# Refining a nanobody against a GatB/YqeY domain protein

The target is a GatB/YqeY domain-containing protein from the unclassified Parcubacteria group.

Target sequence: MNLKETINQDLKDALRNKEELKVSVFRMLLSALANKEIELMKKTQGLSEEEAGQVLKKEIKNRKKSIEAFQQGGREDLVQKEEKEKEILEKYLPPE

Starting nanobody, numbered sequentially along the chain: EVQLVESGGGLVQAGGSLRLSCVASGITSGLVAMAWYRQPPGNERDWVATIAFWEIKYADSVKGRFTVSRDNAKNTLYLQMNSLEPEDTATYYCWDNYNRIWGQGTLVTVSS

Modelled complex:
């Protein structure tokens, strides 16, 4: 199974278990993958695993930037939400 | 519930070979992002090798001697260890980054 297939399976499980934050994160990631497929004109063949991995890394980086911004603004409630979203995505990265 | 069980450790002479196995049970999404670590006696766990969707990586100390692989049909992660040295003596653990769990470990002792 590739990354996209794994996310689709995990989305099904999240829907079954009513895990709303996971559902939101997985739908956002699938949308980001689909947008990259359109950008690279790969709707038929799909992204390579390296291309999909770069989309995932970008989404994690975006959450790191949002955390910094919310910390500067004193919005700890939003920091905690972004941290949980980042952690969900990080599970798909290779271990350090 | 997910469990990892390592096996294949033992006593081996320097220059010898071993193959470690890590069998995952209770998984639904297959082997996603896995790693091998080792803990030498009296020391901390050190990273050895990683296998994921888009990369396989090795610590410099084992590169060229160790090979990580997986068998999706058996939900099994392997570590082939060749040209073993006494410094490779450690308890070897598999790590499942997706499920955030460790195995129990398997002891490898390399005698000179």
């Amino acid at each position: 199974m590739n990354l996209k297939e794994t996310i689709n399976q995990d989305l099904k499980d999240a829907l079954r278990n009513k895990e709303e934050l996971k559902v939101s994160v997985f739908r956002m990631l699938l949308s980001a993958l689909a947008n990259k497929e359109i950008e690279l004109m790969k709707k038929t063949q799909g992204l390579s695993e390296e291309e999909a991995g770069q989309v995932l890394k970008k989404e994690i980086k975006n959450r790191k930037k949002s955390i910094e911004a919310f910390q500067q603004g004193g919005r700890e409630d939003l920091v905690q939400k972004e941290e949980k979203e980042k952690e969900i995505l990080e599970k798909y990265l290779p271990p350090e | 519930e997910v469990q990892l069980v390592e096996s294949g450790g033992g006593l081996v002479q320097a220059g010898g070979s071993l193959r470690l196995s890590c069998v995952a049970s209770g998984i639904t999404s297959g082997l996603v992002a896995m790693a091998w670590y080792r803990q030498p006696p009296g020391n901390e766990r050190d990273w050895v090798a990683t296998i994921a969707f888009w990369e396989i990586k090795y610590a410099d100390s084992v590169k060229g001697r160790f090979t990580v692989s997986r068998d999706n049909a058996k939900n099994t992660l392997y570590l082939q260890m060749n040209s073993l040295e006494p410094e490779d003596t450690a308890t070897y653990y598999c790590w499942d980054n997706y499920n955030r769990i460790w195995g129990q470990g398997t002891l490898v002792t390399v005698s000179s």

Every structure and effect described here comes from computational prediction, not measurement.

## 1. F53D

My guess from the prediction is that F53D, in CDR2, weakens binding. The phenylalanine lies against target N2, L3 and T6, whereas the aspartate variant cannot be placed with confidence. A carboxylate is probably a poor neighbor for that leucine, since it is costly to strip of water. The starting design remains the reference.

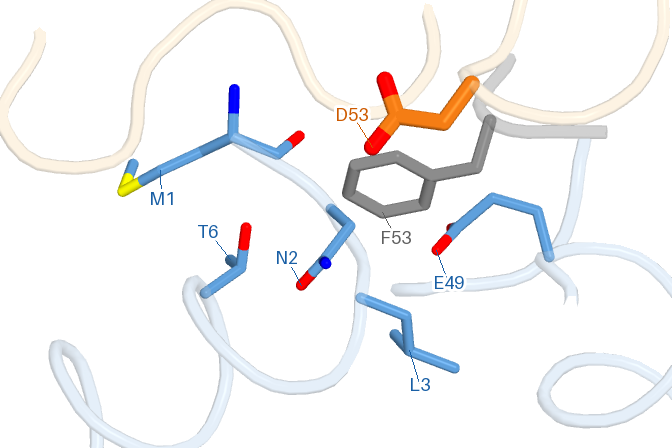
F53D laid onto the earlier pose near target N2, L3 and T6, with the old side chain gray, the new one orange and target residues blue. Here and below, any dashes link polar atoms that lie close in one sampled model; some don't hold up in repeat predictions, and the text doesn't count them.

## 2. F53T and W54F

With F53T and W54F, both in CDR2, the predicted interaction gains a great deal of strength. T53 keeps target N2 and L3, while binder V32 now covers T6. F54 retains the tryptophan's contacts with target E49, G53, L56, L93 and P94, trading K57 for Y92. Binder E55 gains a salt bridge to target K57, and binder T50 a hydrogen bond to the P95 backbone.

The smaller pair may let the loop seat better, though I cannot credit either replacement alone. This variant becomes the reference.

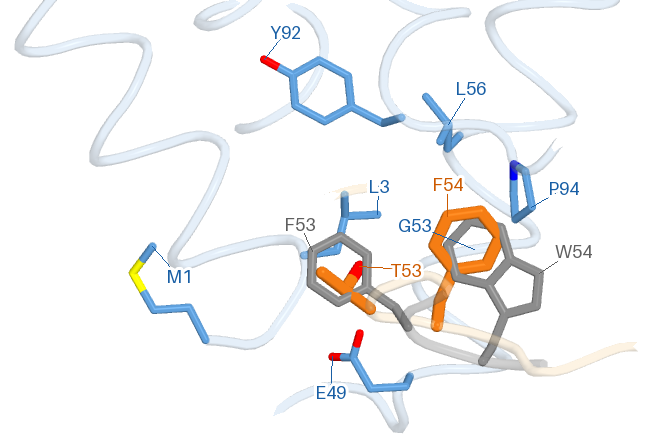
F53T and W54F beside target L3, E49, G53, L56, Y92 and P94.

## 3. F54L and Y98M

I'd call F54L in CDR2 with Y98M in CDR3 a heavy loser for predicted binding. In the reference, F54 occupies the largely nonpolar patch around target L56 and L93, while Y98 hydrogen-bonds to target D10 and rests against K91 and Y92. The variant has no reliable pose. Both new residues are hydrophobic, so the flat rings or the tyrosine hydroxyl may be what is missing. Neither replacement is kept.

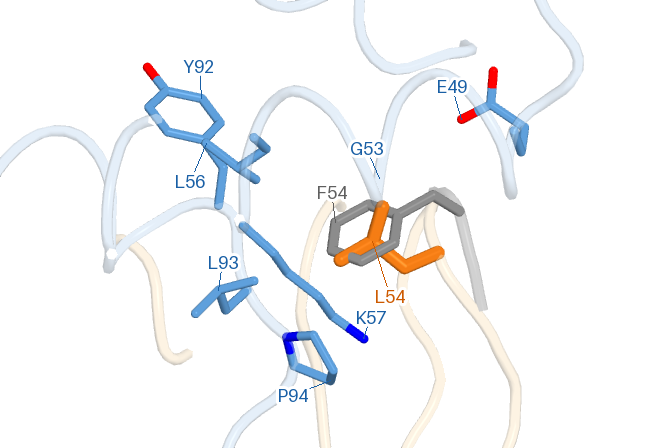
F54L among target E49, G53, L56, Y92 and L93.

## 4. S29R

My expectation is that S29R, in CDR1, strengthens binding. Serine only grazes target D10. Arginine extends along T6, Q9 and D10, hydrogen-bonds to the Q9 backbone and forms salt bridges with D10 and D13. Binder T53 also gains a hydrogen bond to target E49. A long side chain with hydrogen-bond donors seems well suited to this acidic helix face, and the variant is the new reference.

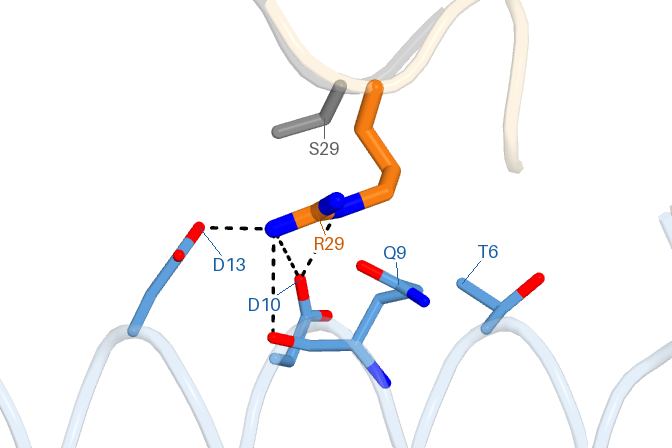
S29R alongside target T6, Q9, D10 and D13.

## 5. A33I and K57Y

The variant carrying A33I in CDR1 and K57Y in CDR2 loses much of the reference's predicted strength. A33 sits against target Y92. Binder K57 forms a salt bridge with target E96, though it also lies near the target's own K57. Tyrosine would remove the attraction along with the repulsion, and isoleucine may crowd Y92. With no trustworthy pose I cannot separate these possibilities, and the reference stands.

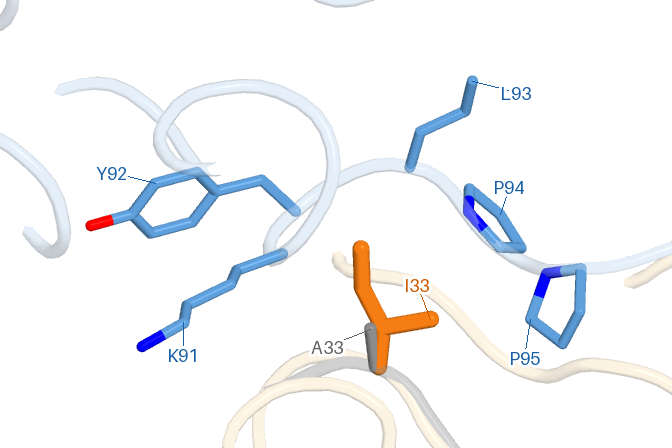
A33I laid onto the earlier pose, near target Y92, L93 and P94.

## 6. F54T and R100G

I'd call F54T in CDR2 with R100G in CDR3 a large predicted loss, and the pair is dropped. The model finds no convincing placement. Threonine is probably too short to span F54's patch, from target E49 to P94. R100 only brushes target E87, E90 and K91, but glycine removes a positive charge near those glutamates and may loosen the loop.

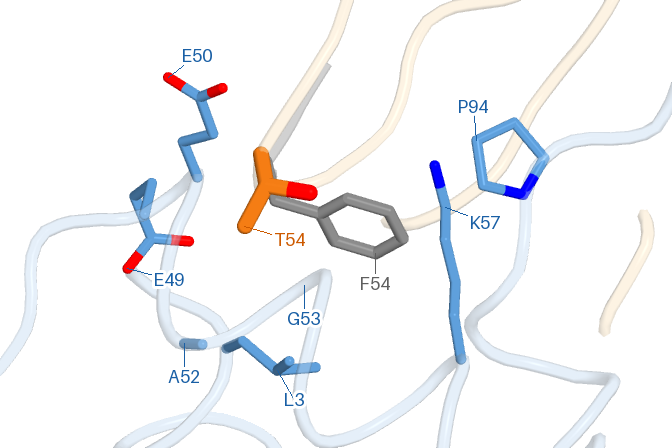
F54T laid onto the earlier pose, near target L3, E49, G53 and P94.

## 7. Y98L

My reading of the model is that Y98L, in CDR3, greatly weakens binding. Leucine still touches target Y92, but both the packing and the hydrogen bond with target D10 disappear. A new contact between binder N97 and target K91 does not compensate. Because this replacement comes alone, it points directly at the tyrosine, whose ring and hydroxyl apparently let it join Y92 to D10. Y98 stays.

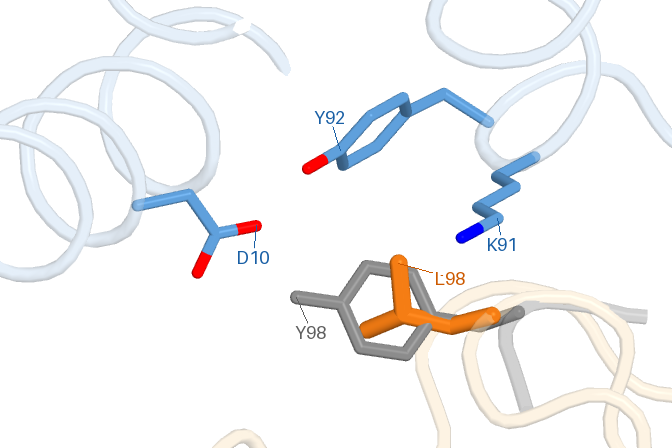
Y98L beside target D10, K91 and Y92.

## 8. R29S and A35L

With R29S and A35L, both in CDR1, the predicted interaction falls far below the reference. Serine gives up the salt bridges to target D10 and D13. Leucine touches target P94 as well as P95, but the hydrogen bonds from binder T50 and T53 are lost. The drop looks larger than the earlier gain from arginine, so the extra bulk at 35 may cost something too. Neither is carried forward.

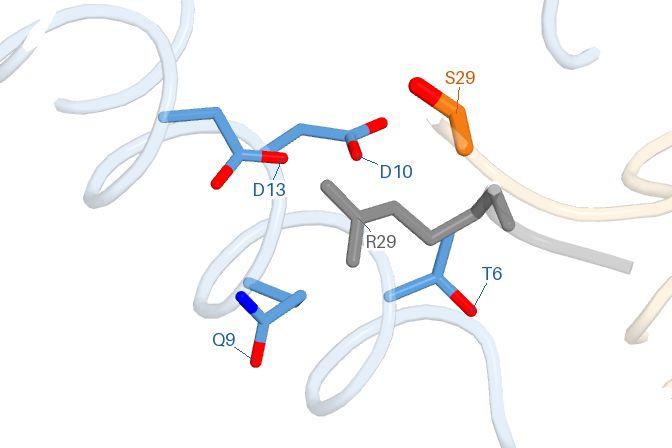
R29S facing target T6, Q9, D10 and D13.

## 9. R29Q and W95L

I'd call R29Q in CDR1 with W95L in CDR3 a winner for predicted binding. Glutamine replaces the arginine's network with a hydrogen bond to target D13. Binder L95, like the tryptophan, only skims target P95. Nearby, framework Y37 gains a hydrogen bond to the P95 backbone and binder A35 meets target P94, while binder T50 and T53 lose their hydrogen bonds.

These contacts do not readily explain the gain, but the salt bridges at 29 are evidently dispensable here. Both replacements enter the reference.

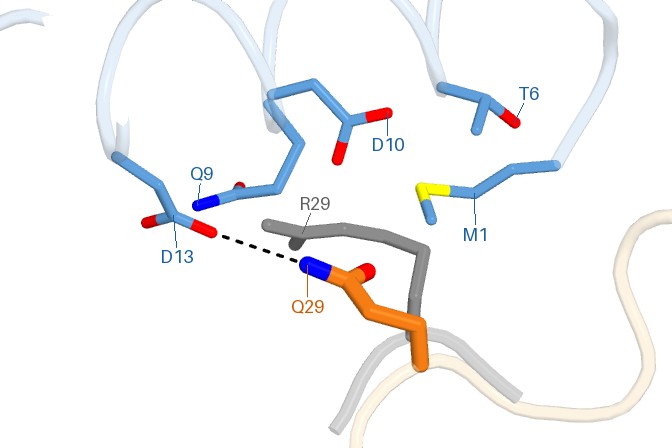
R29Q near target T6, Q9, D10 and D13.

## 10. T53F and F54W

My prediction is that T53F with F54W, restoring the original CDR2, weakens binding sharply. F53 touches target N2 and L3, as threonine does. W54, however, keeps only target E49, losing the phenylalanine's contacts with L3, G53, L56 and L93. The bulkier pair seems unable to settle into that patch, so T53 and F54 stay.

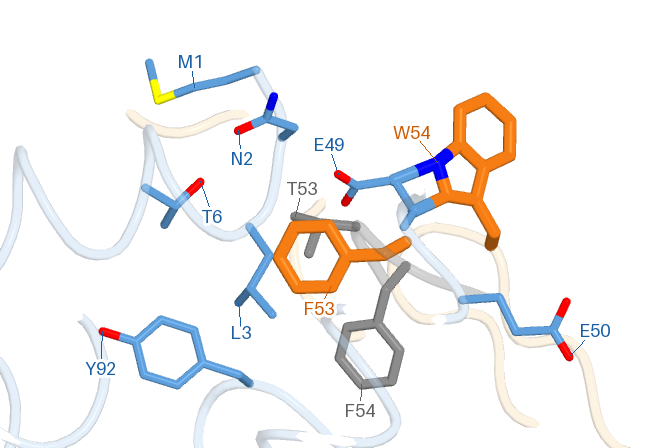
T53F and F54W near target N2, L3, E49 and Y92.

## 11. F54E

The interaction made by the F54E variant is predicted to be far weaker than the reference's, and its pose is undetermined. F54 projects from CDR2 onto target L3, G53, L56 and L93, with E49 alongside. Glutamate would put a negative charge among leucines and next to another carboxylate, which plausibly accounts for the loss. The replacement is discarded.

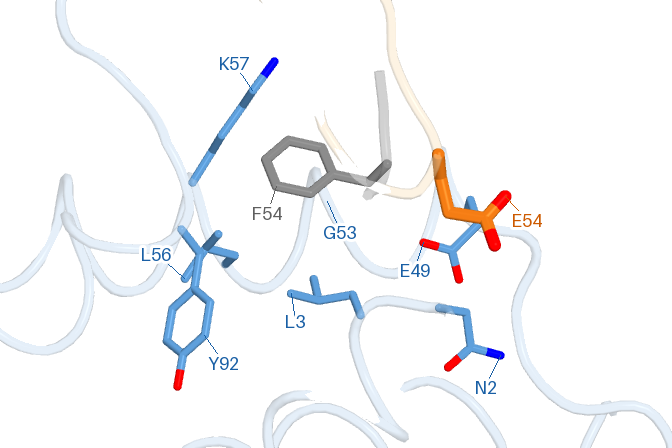
F54E laid onto the earlier pose, among target L3, E49, G53 and L56.

## 12. T50S

I'd call T50S, in CDR2, about neutral for predicted binding. Serine keeps the contact with target P94, adds P95 and hydrogen-bonds to its backbone. Binder Y37 shifts its hydrogen bond to the target E96 backbone, and binder A33 and A35 leave P94. This looks like an even exchange along the target's terminal loop, with little need for the threonine methyl. The reference keeps T50.

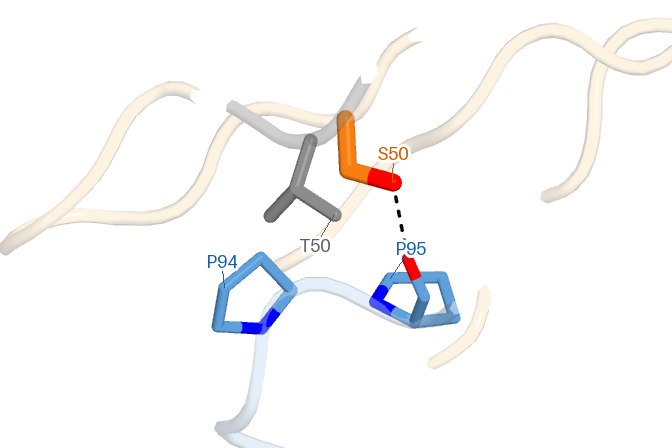
T50S beside target P94 and P95.

## 13. N97K and Y98Q

My guess, going by the model, is that N97K with Y98Q in CDR3 weakens binding severely. N97 hydrogen-bonds to the backbone of target E90 and K91 and touches P94, while Y98 links target D10 and Y92. No dependable pose emerges for the variant. Lysine may be too long to reproduce the asparagine's geometry, and glutamine offers polarity without a ring. Both are set aside.

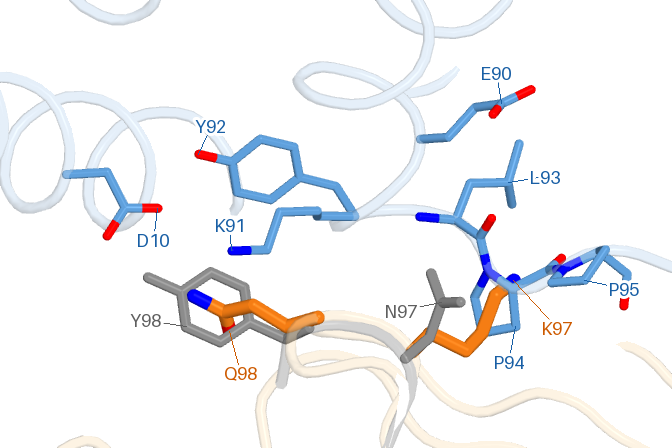
N97K and Y98Q laid onto the earlier pose, near target D10, E90, K91 and Y92.

## 14. T53Y

With T53Y in CDR2, the predicted interaction loses strength against the reference. Tyrosine keeps target N2 and L3, adds M1 and hydrogen-bonds to T6, while binder Y98 gains packing against target T6 and K91. The contacts therefore do not explain the loss, and they show that touching more of the target need not help. T53 stays.

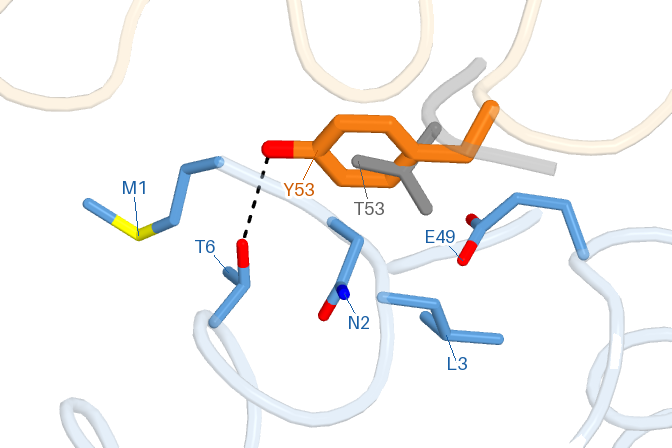
T53Y beside target M1, N2, L3 and T6.

## 15. A33Y and F54L

I'd call A33Y in CDR1 with F54L in CDR2 a major loser for predicted binding, so the reference is unchanged. The model cannot settle on a binding mode. A33 lies against target Y92 and P94, where a tyrosine probably lacks room. Leucine may also cover the patch around target L56 and L93 less well than phenylalanine, although it again comes with a second replacement.

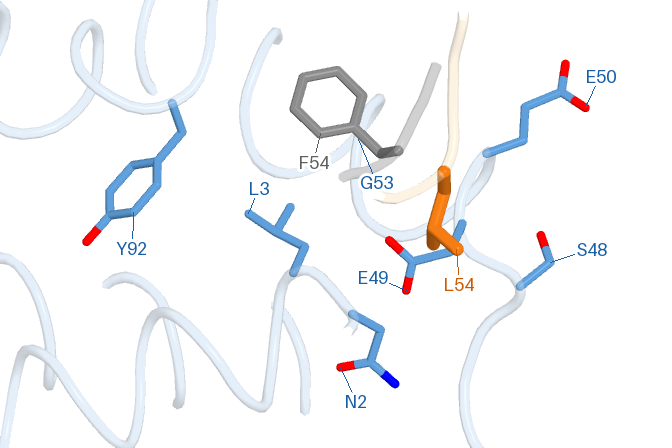
F54L laid onto the earlier pose, near target L3, E49, G53 and Y92.

## 16. A35Y and F54K

My expectation is that A35Y in CDR1 with F54K in CDR2 greatly weakens binding. The variant's placement is uncertain. Tyrosine adds considerable bulk where alanine already touches target P94. Lysine could in principle pair with target E49, but it brings a charge to the leucines that F54 covers. Either could be responsible, and neither is kept.

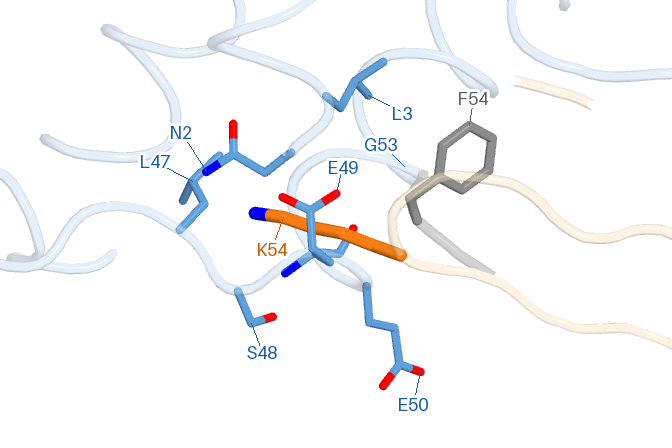
F54K laid onto the earlier pose, near target L3, E49, E50 and G53.

## 17. A52L and Y98I

The variant with A52L in CDR2 and Y98I in CDR3 loses a great deal of predicted strength and has no credible pose. A52 makes only glancing contact with target Y92, which need not mean there is room for leucine. Isoleucine at 98 cannot hydrogen-bond to target D10 through its side chain, and by analogy with Y98L that could suffice. The reference holds.

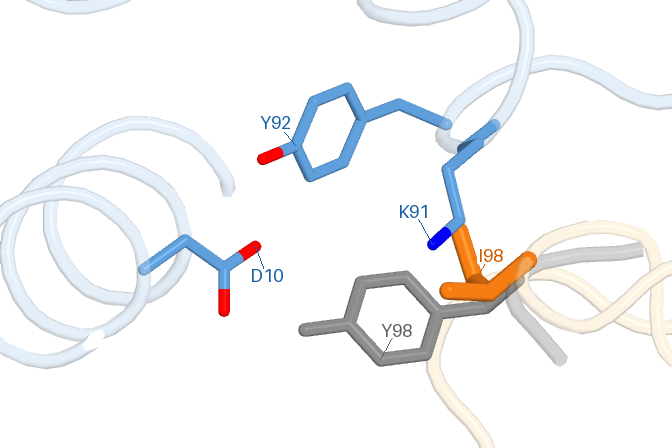
Y98I laid onto the earlier pose, beside target D10, K91 and Y92.

## 18. T53P and F54Y

I'd call T53P with F54Y, both in CDR2, a large predicted loss. Proline leaves target N2 and L3 for E49. Tyrosine keeps most of the phenylalanine's contacts and hydrogen-bonds to the target Y92 backbone, but it too loses L3. Proline may distort the loop, or the hydroxyl may displace the ring. The pair is not adopted.

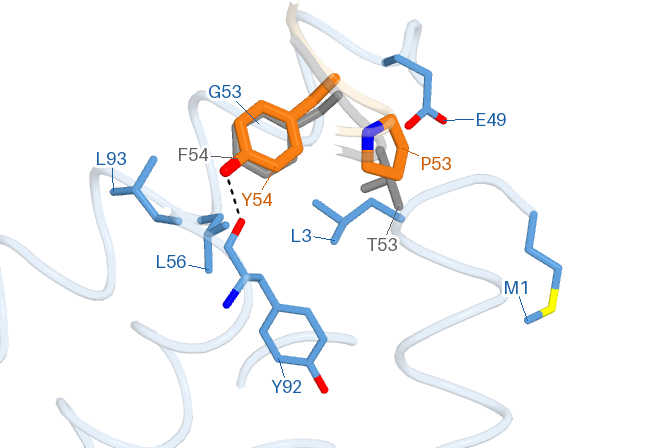
T53P and F54Y near target L3, E49, G53, L56, Y92 and L93.

## What this target wants from a binder

The best design is variant 9, carrying S29Q, F53T, W54F and W95L. Its interface is modelled with confidence, and its predicted binding is far stronger than the starting design's.

Final sequence: EVQLVESGGGLVQAGGSLRLSCVASGITQGLVAMAWYRQPPGNERDWVATIATFEIKYADSVKGRFTVSRDNAKNTLYLQMNSLEPEDTATYYCLDNYNRIWGQGTLVTVSS

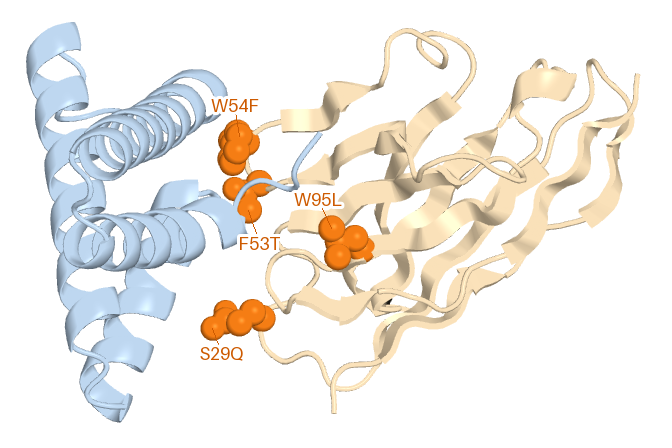
The final complex, with the target pale blue, the binder pale orange and side chains that differ from the start as orange spheres.

The predictions favor two aromatic anchors on the binder: phenylalanine at 54, against target L3, G53, L56 and L93, and tyrosine at 98, joining target Y92 to D10. Every variant that replaces either fares much worse, although only F54E and Y98L test them alone.

Around these, the predictions favor a small, uncharged threonine at binder position 53 and a long polar residue at 29, glutamine or arginine, that reaches target D13. Threonine and serine serve about equally at 50. The best design also keeps binder N97 on the backbone of target E90 and K91, and salt bridges from binder E55 to target K57 and from binder K57 to target E96.

The things to avoid are negative charge at binder positions 53 and 54, a bulky aromatic pair there, and loss of the tyrosine at 98. Enlarging the alanines at 33, 35 and 52, which lie close to target Y92 and P94, also looks unfavorable, though that evidence comes only from paired replacements.